A histidine stands on one of the target's helices, offering both a flat ring to pack against and nitrogens for hydrogen bonds, beside a stretch of largely nonpolar surface. The target is the excreted virulence factor EspC (type VII ESX diderm) from Streptosporangiales, possibly a single domain of it, and the binder is a 66-residue minibinder.

Target sequence: MENGYTAGWPGIMRGAGAYDDEATHAREVLRRVTEAFARAGRPMGHDHYGAELEKSFPQLKADVIDAFHAHIADLDRTRDGLRVTAAGYRAADAPEA

Starting binder: VTVAEIAARPNRPLTREEVKVLLAEIARILEDFVRRARRNGYSGGSRRLIRQLDDGARETLRLIRR

The two are predicted to dock like this:
């Protein structure tokens, strides 16, 4: 437990910014992987490998895309929570004028 | 064969080799993302979701093999 590393509200705000940056990156990666899934999801010739793939591919795609969305939502929620915490510390640190 | 060559001909069925190339791209994207997320740190709530993405990469690699 490192009280000195909290650094008050400005440090908390920098932490929120890092989560915002990671969420932005995750959205970019989600876009890229979604496009990659779309390319791989085009029909293929009907053979034994194609039949096996058709059974597994939709669930693989859904699981990955759902995990990305949930991860991004967690990052956004953490960013928002840190911003609320920082606002509270900022108010507590500022003397009444 | 490359992802760009496959994309240049969108109106035909994919061959087995072409599918494997596209799946390898998916696996690489997922592996790179998981590696970065683990090195950059994340909340305990996100650790499960990063593991799910890592499992997705492993499943993708399994499909490439069979």
């Amino acid at each position: 437990m490192e009280n000195g590393y909290t650094a008050g509200w400005p440090g908390i705000m920098r932490g929120a910014g890092a989560y915002d940056d990671e969420a932005t990156h995750a959205r970019e990666v989600l876009r890229r992987v979604t496009e990659a899934f779309a390319r791989a999801g085009r029909p293929m010739g009907h053979d034994h490998y194609g039949a096996e793939l058709e059974k597994s591919f939709p669930q693989l795609k859904a699981d990955v895309i759902d995990a990305f969305h949930a991860h991004i939502a967690d990052l956004d929620r953490t960013r928002d929570g840190l911003r609320v915490t920082a606002a509270g510390y900022r108010a507590a640190d500022a003397p009444e004028a | 064969v490359t992802v760009a060559e496959i994309a240049a001909r969108p109106n035909r069925p994919l061959t087995r080799e072409e599918v494997k190339v596209l799946l390898a791209e998916i696996a690489r994207i997922l592996e790179d993302f998981v590696r970065r997320a683990r090195r950059n740190g994340y909340s305990g709530g996100s650790r499960r979701l990063i593991r799910q993405l890592d499992d997705g990469a492993r499943e993708t690699l399994r499909l490439i093999r069979r």

Every structure and outcome here is computed, and none comes from a binding experiment. Each mutant is built on and compared with the baseline, the best design so far. Replacements are always in the binder.

## Mutant 1

Binder loop residue P13 grazes target P43 and M44, while R66, at the binder's end, grazes target Y49. What follows from P to W at position 13 with R to I at position 66?

Prediction: The mutant ranks higher and becomes the baseline. W13 packs against target P43 and M44, and I66 against Y49 and E52. Both plausibly bury more nonpolar surface, though this pairing cannot apportion the credit.

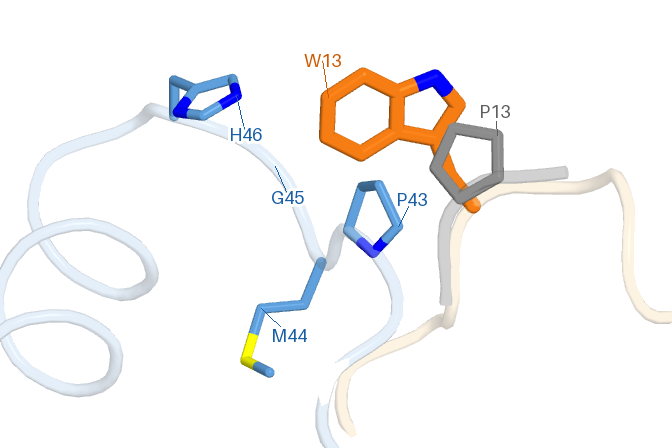
P to W at position 13 beside target P43, M44, G45 and H46, with the old side chain gray, the new one orange and target residues blue. Only one of the repeated predictions is pictured each time, with dashes for its possible hydrogen bonds; the description keeps to bonds found in a majority of the models.

## Mutant 2

Binder I66 rests on target Y49 and E52. What does the reversal, I to R at position 66, do?

Prediction: Predicted affinity decreases, so I66 stays. The arginine forms a salt bridge with target E52 but gives up the packing, suggesting that nonpolar contact is worth more here than an exposed charge pair.

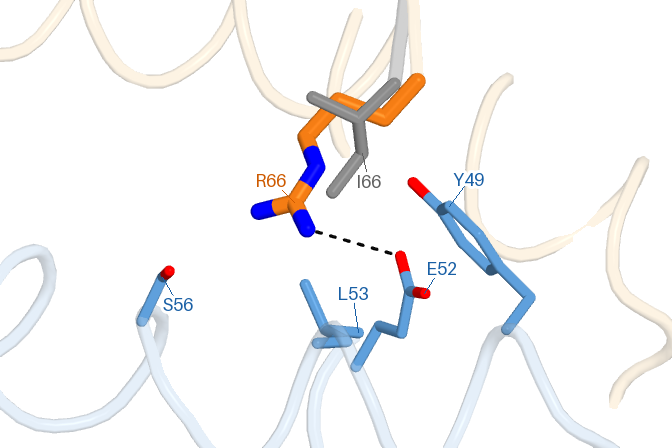
I to R at position 66, with target Y49, E52, L53 and S56.

## Mutant 3

On the binder's second helix, F33 nestles among target H25, A26, V29, F68 and H71. How does F to Y at position 33 fare?

Prediction: The ranking holds level, and F33 is kept. Tyrosine retains the packing and hydrogen-bonds to target E22 and H71, perhaps only repaying the cost of taking its hydroxyl out of water.

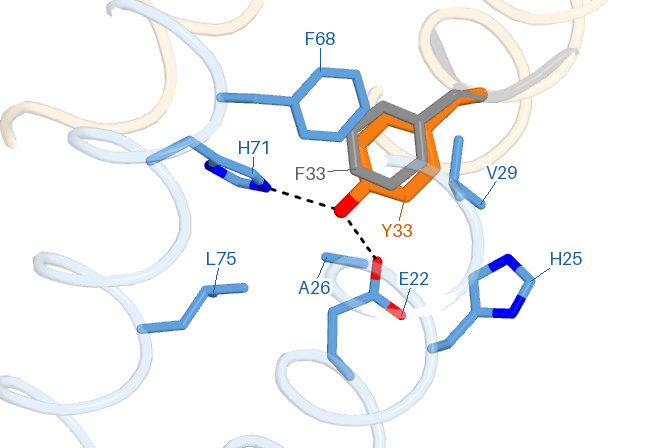
F to Y at position 33, with target E22, H25, A26, V29, F68, H71 and L75.

## Mutant 4

I50, on the binder's third helix, leans against target H71. What comes of I to A at position 50?

Prediction: This mutant ranks far lower and is dropped. Alanine makes no lasting target contact, and binder Y42 also leaves H71. A bulky side chain is probably needed to fill the space beside the histidine.

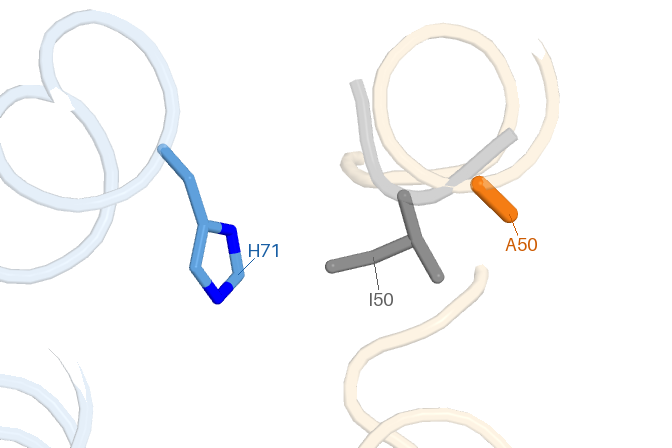
I to A at position 50, with target H71.

## Mutant 5

In the binder's second helix, V19 touches target M44, and I26 touches A36 and F37. What about V to I at position 19 with I to M at position 26?

Prediction: Predicted affinity decreases sharply, and neither is kept. I19 shifts to target P43, Y49 and L53, while M26 adds F57 to its partners. The contacts do not explain the drop, and either replacement could be responsible.

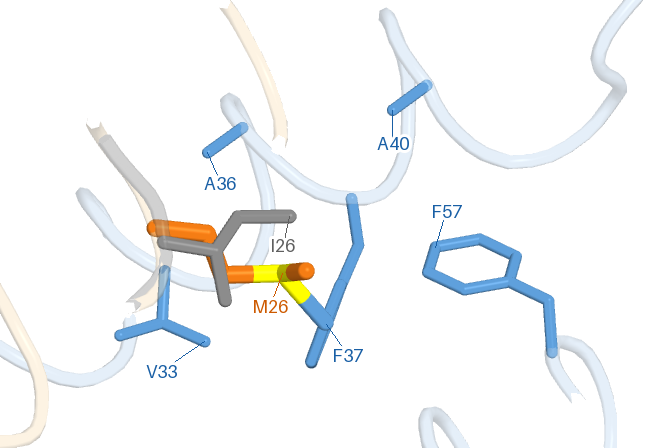
I to M at position 26, with target V33, A36, F37, A40 and F57.

## Mutant 6

Near the binder's end, R62 brushes target S56, and I66 packs against Y49 and E52. How do R to L at position 62 and I to M at position 66 compare?

Prediction: They rank about even with the baseline, which stands. L62 finds no steady partner, while M66 covers target Y49, E52 and L53, consistent with position 66 accepting different nonpolar shapes.

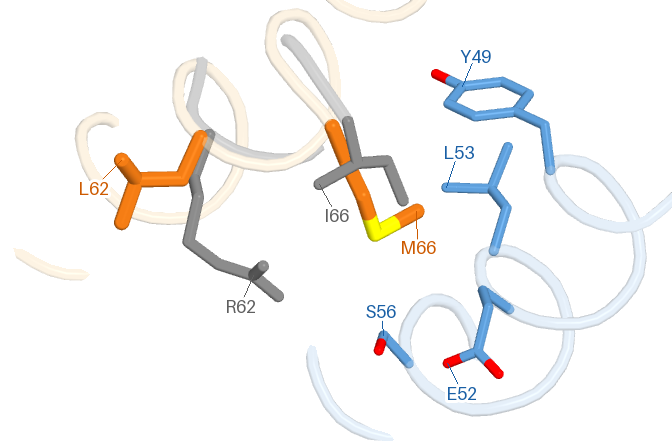
R to L at position 62 and I to M at position 66, with target Y49, E52, L53 and S56.

## Mutant 7

L49, on the binder's third helix, contacts target A70 and H71. What is the effect of L to A at position 49?

Prediction: Predicted affinity increases, making this the baseline. A49 sits against target A67 and H71, binder S46 packs against target D74, and binder E25 forms a salt bridge with target R39. The smaller side chain may let the helix settle more snugly.

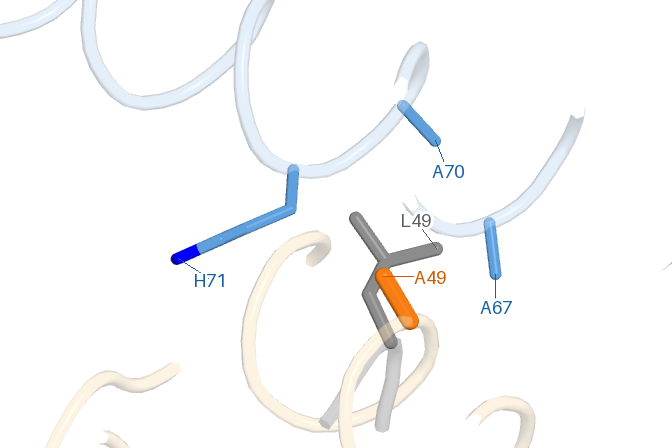
L to A at position 49, with target A67, A70 and H71.

## Mutant 8

Binder loop residue Y42 lies against target Y19, H71 and L75. Where does Y to V at position 42 lead?

Prediction: Little changes in rank, and Y42 remains. Valine loses the ring's contacts, but binder S43 gains a hydrogen bond to target D74, which may compensate.

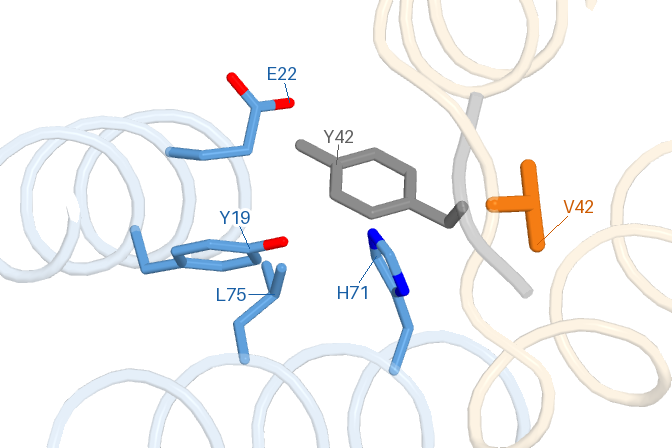
Y to V at position 42, with target Y19, E22, H71 and L75.

## Mutant 9

L22, in the binder's second helix, meets target R39 and A40. Does L to I at position 22 matter?

Prediction: Predicted affinity is much the same, so L22 stays. Isoleucine keeps both partners and adds target A36, apparently serving equally well. The salt bridge from binder E25 disappears at no evident cost.

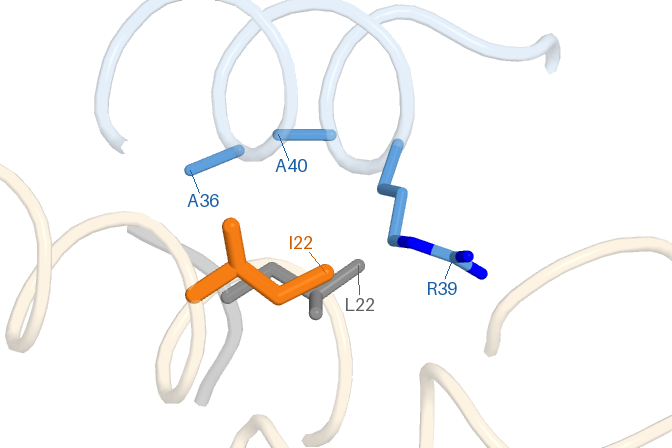
L to I at position 22, with target A36, R39 and A40.

## Mutant 10

Binder loop residue R12 only skims target R42. What happens with R to E at position 12?

Prediction: The mutant ties with the baseline and is set aside. E12 makes a backbone hydrogen bond to target R42, but no salt bridge, so charge seems unimportant here.

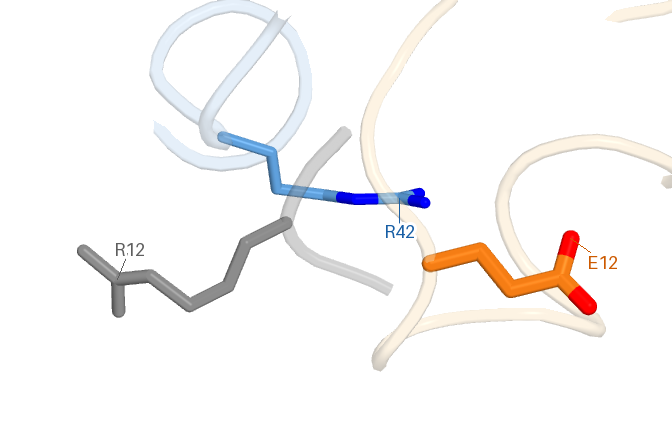
R to E at position 12 near target R42, with the old binder overlaid on the new pose.

## Mutant 11

Binder R16, early in the second helix, packs against target Y49, and binder I50 against H71. What do R to G at position 16 and I to L at position 50 bring?

Prediction: There is no clear shift, and the baseline carries on. Glycine hardly reaches target Y49, while leucine maintains contact with H71, supporting the idea that position 50 needs bulk.

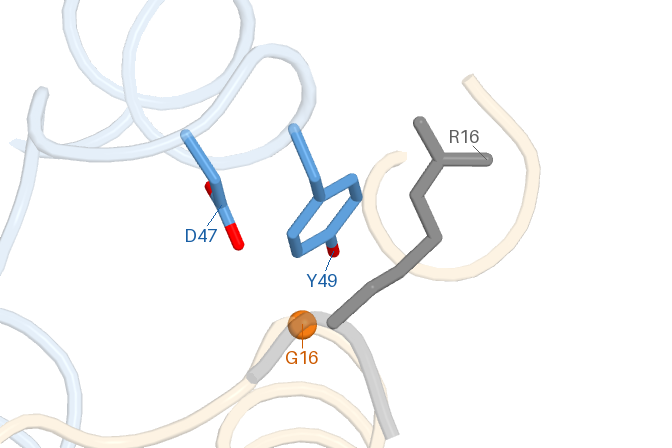
R to G at position 16, with target D47 and Y49.

## Mutant 12

Binder F33 still contacts target H25, A26, V29, F68 and H71. With A49 now in the binder, how does F to Y at position 33 do?

Prediction: It again ranks level and is not adopted. The hydrogen bonds to target E22 and H71 return, but binder R36 loses its own to target H25, possibly an even trade.

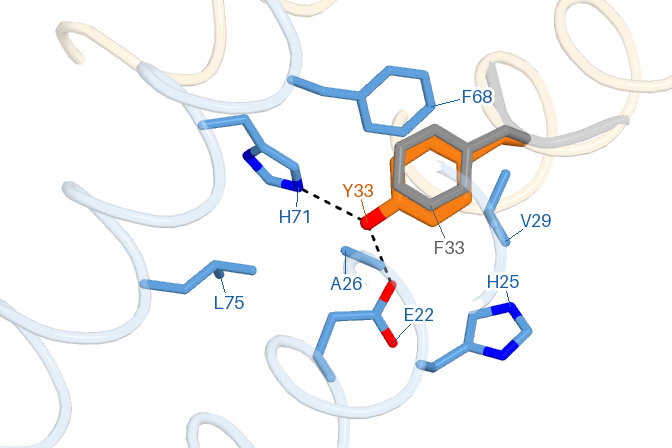
F to Y at position 33, with target E22, H25, A26, V29, F68, H71 and L75.

## Mutant 13

The same binder ring spans the pocket from target H25 to H71. What about F to M at position 33?

Prediction: Predicted affinity holds steady, and F33 remains. Methionine misses target H71 but reaches H25, A26, V29 and F68, so a flexible nonpolar chain can apparently stand in for the ring.

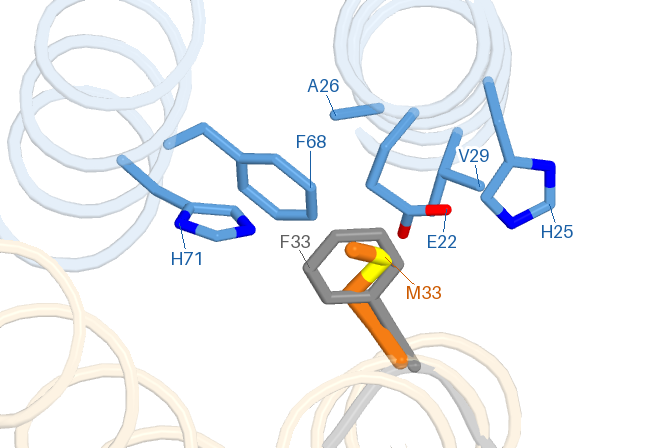
F to M at position 33, with target E22, H25, A26, V29, F68 and H71.

## Mutant 14

Binder loop residues R9 and N11 both glance off target R42. What results from R to A at position 9 with N to M at position 11?

Prediction: The rank is essentially unchanged, and neither is retained. Both new residues merely brush target R39, probably too peripheral to matter.

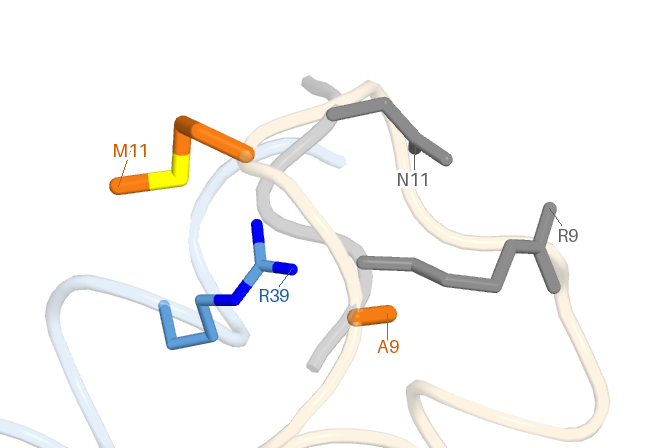
R to A at position 9 and N to M at position 11 near target R39, with the old binder overlaid on the new pose.

## Mutant 15

Binder L22 touches target R39 and A40. Farther along that helix, R36 salt-bridges to target E22, and both packs against and hydrogen-bonds to H25. How do L to V at position 22 and R to E at position 36 fare?

Prediction: They leave the ranking about where it is and are not kept. V22 packs against target A36 and A40, and E36 bonds to H25. The lost salt bridge seems dispensable.

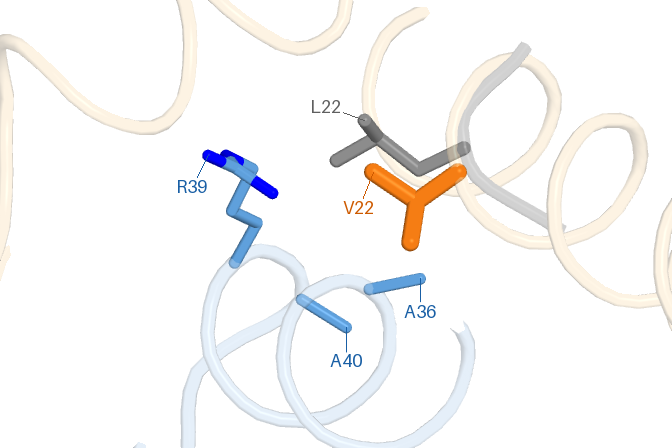
L to V at position 22, with target A36, R39 and A40.

## Mutant 16

Binder F33 fills its pocket, and nearby R36 engages target E22 and H25. What follows from F to L at position 33 with R to Y at position 36?

Prediction: The pair ranks much lower and is discarded. L33 retains only target V29 and F68, while Y36 packs against E22 and H25 and hydrogen-bonds to E22. Leucine may underfill the pocket, but the tyrosine could also be at fault.

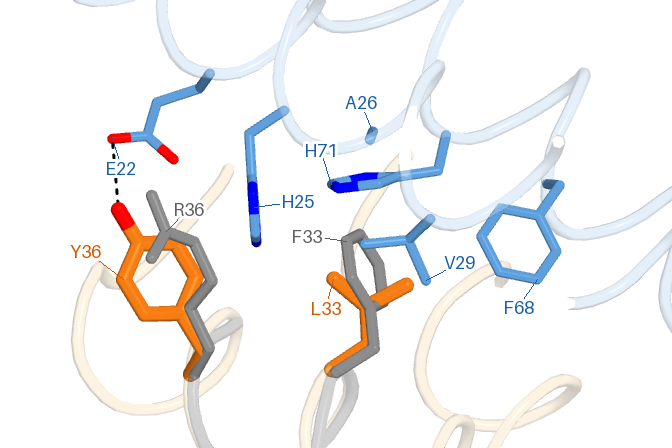
F to L at position 33 and R to Y at position 36, with target E22, H25, A26, V29, F68 and H71.

## Mutant 17

Binder R16 lies along target Y49. What does R to S at position 16 change?

Prediction: Predicted affinity barely moves, so R16 stays. Serine still touches target Y49 and hydrogen-bonds to D47, suggesting that a long side chain is unnecessary.

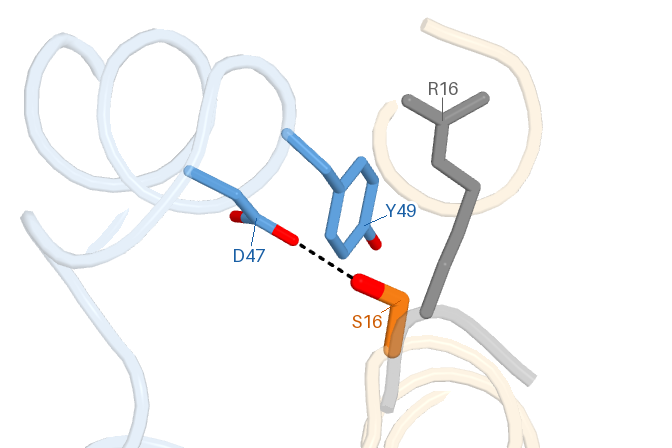
R to S at position 16, with target D47 and Y49.

## Mutant 18

Binder R36 makes polar contacts with target E22 and H25. What comes of R to A at position 36?

Prediction: The mutant ranks alongside the baseline, which is retained. Alanine has no stable target contact, so the arginine's interactions likely add little overall.

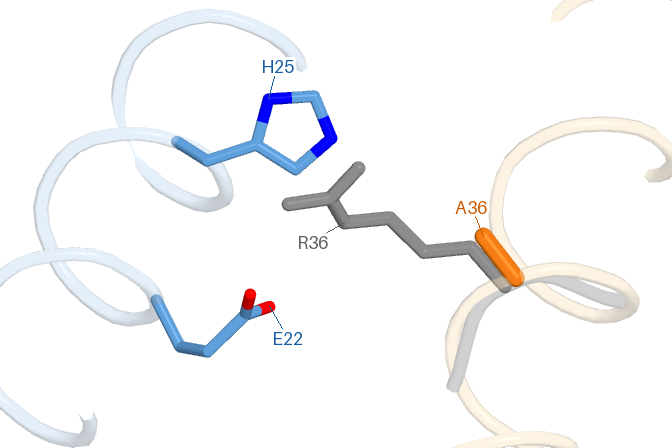
R to A at position 36, with target E22 and H25.

## Mutant 19

R28, on the binder's second helix, has no steady target partner. How does R to K at position 28 compare?

Prediction: It ranks about the same, and R28 stays. Lysine also finds no partner and preserves the charge, which probably explains the tie.

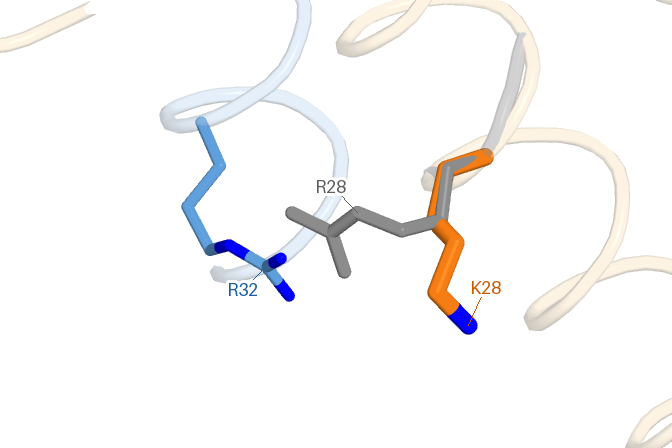
R to K at position 28, with target R32.

The best design overall is mutant 7, which ranks higher than the start and has a confidently predicted interface. It carries P to W at position 13, L to A at position 49 and R to I at position 66.

Final binder: VTVAEIAARPNRWLTREEVKVLLAEIARILEDFVRRARRNGYSGGSRRAIRQLDDGARETLRLIRI

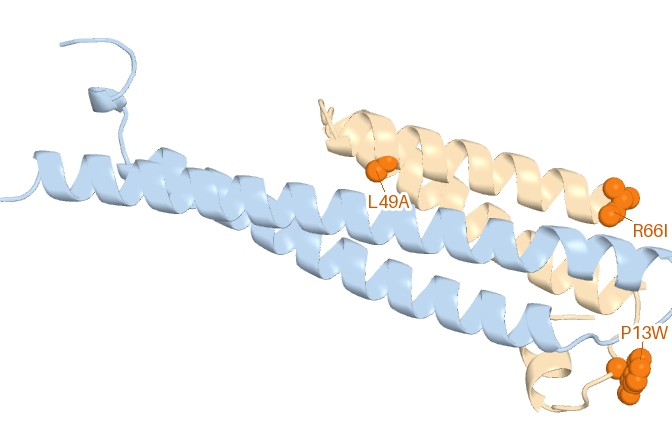
The whole final complex, with the target pale blue, the binder pale orange and side chains that differ from the start as orange spheres.

The predictions favor a nonpolar core, with binder I26, I29, L30, F33 and L53 covering target V29, V33, F37, V64 and F68. Position 33 accepts F, Y or M. Beside target H71, they favor bulky I or L at binder position 50 and small A at 49. At the other end, position 66 prefers a nonpolar side chain against target Y49, and W13 covers the M44 loop, although its benefit is never isolated.

They disfavor alanine at binder position 50, arginine at 66, I19 together with M26, and L33 together with Y36. Extra hydrogen bonds and salt bridges at the rim bring no clear predicted gain of their own, so well-fitted packing comes first.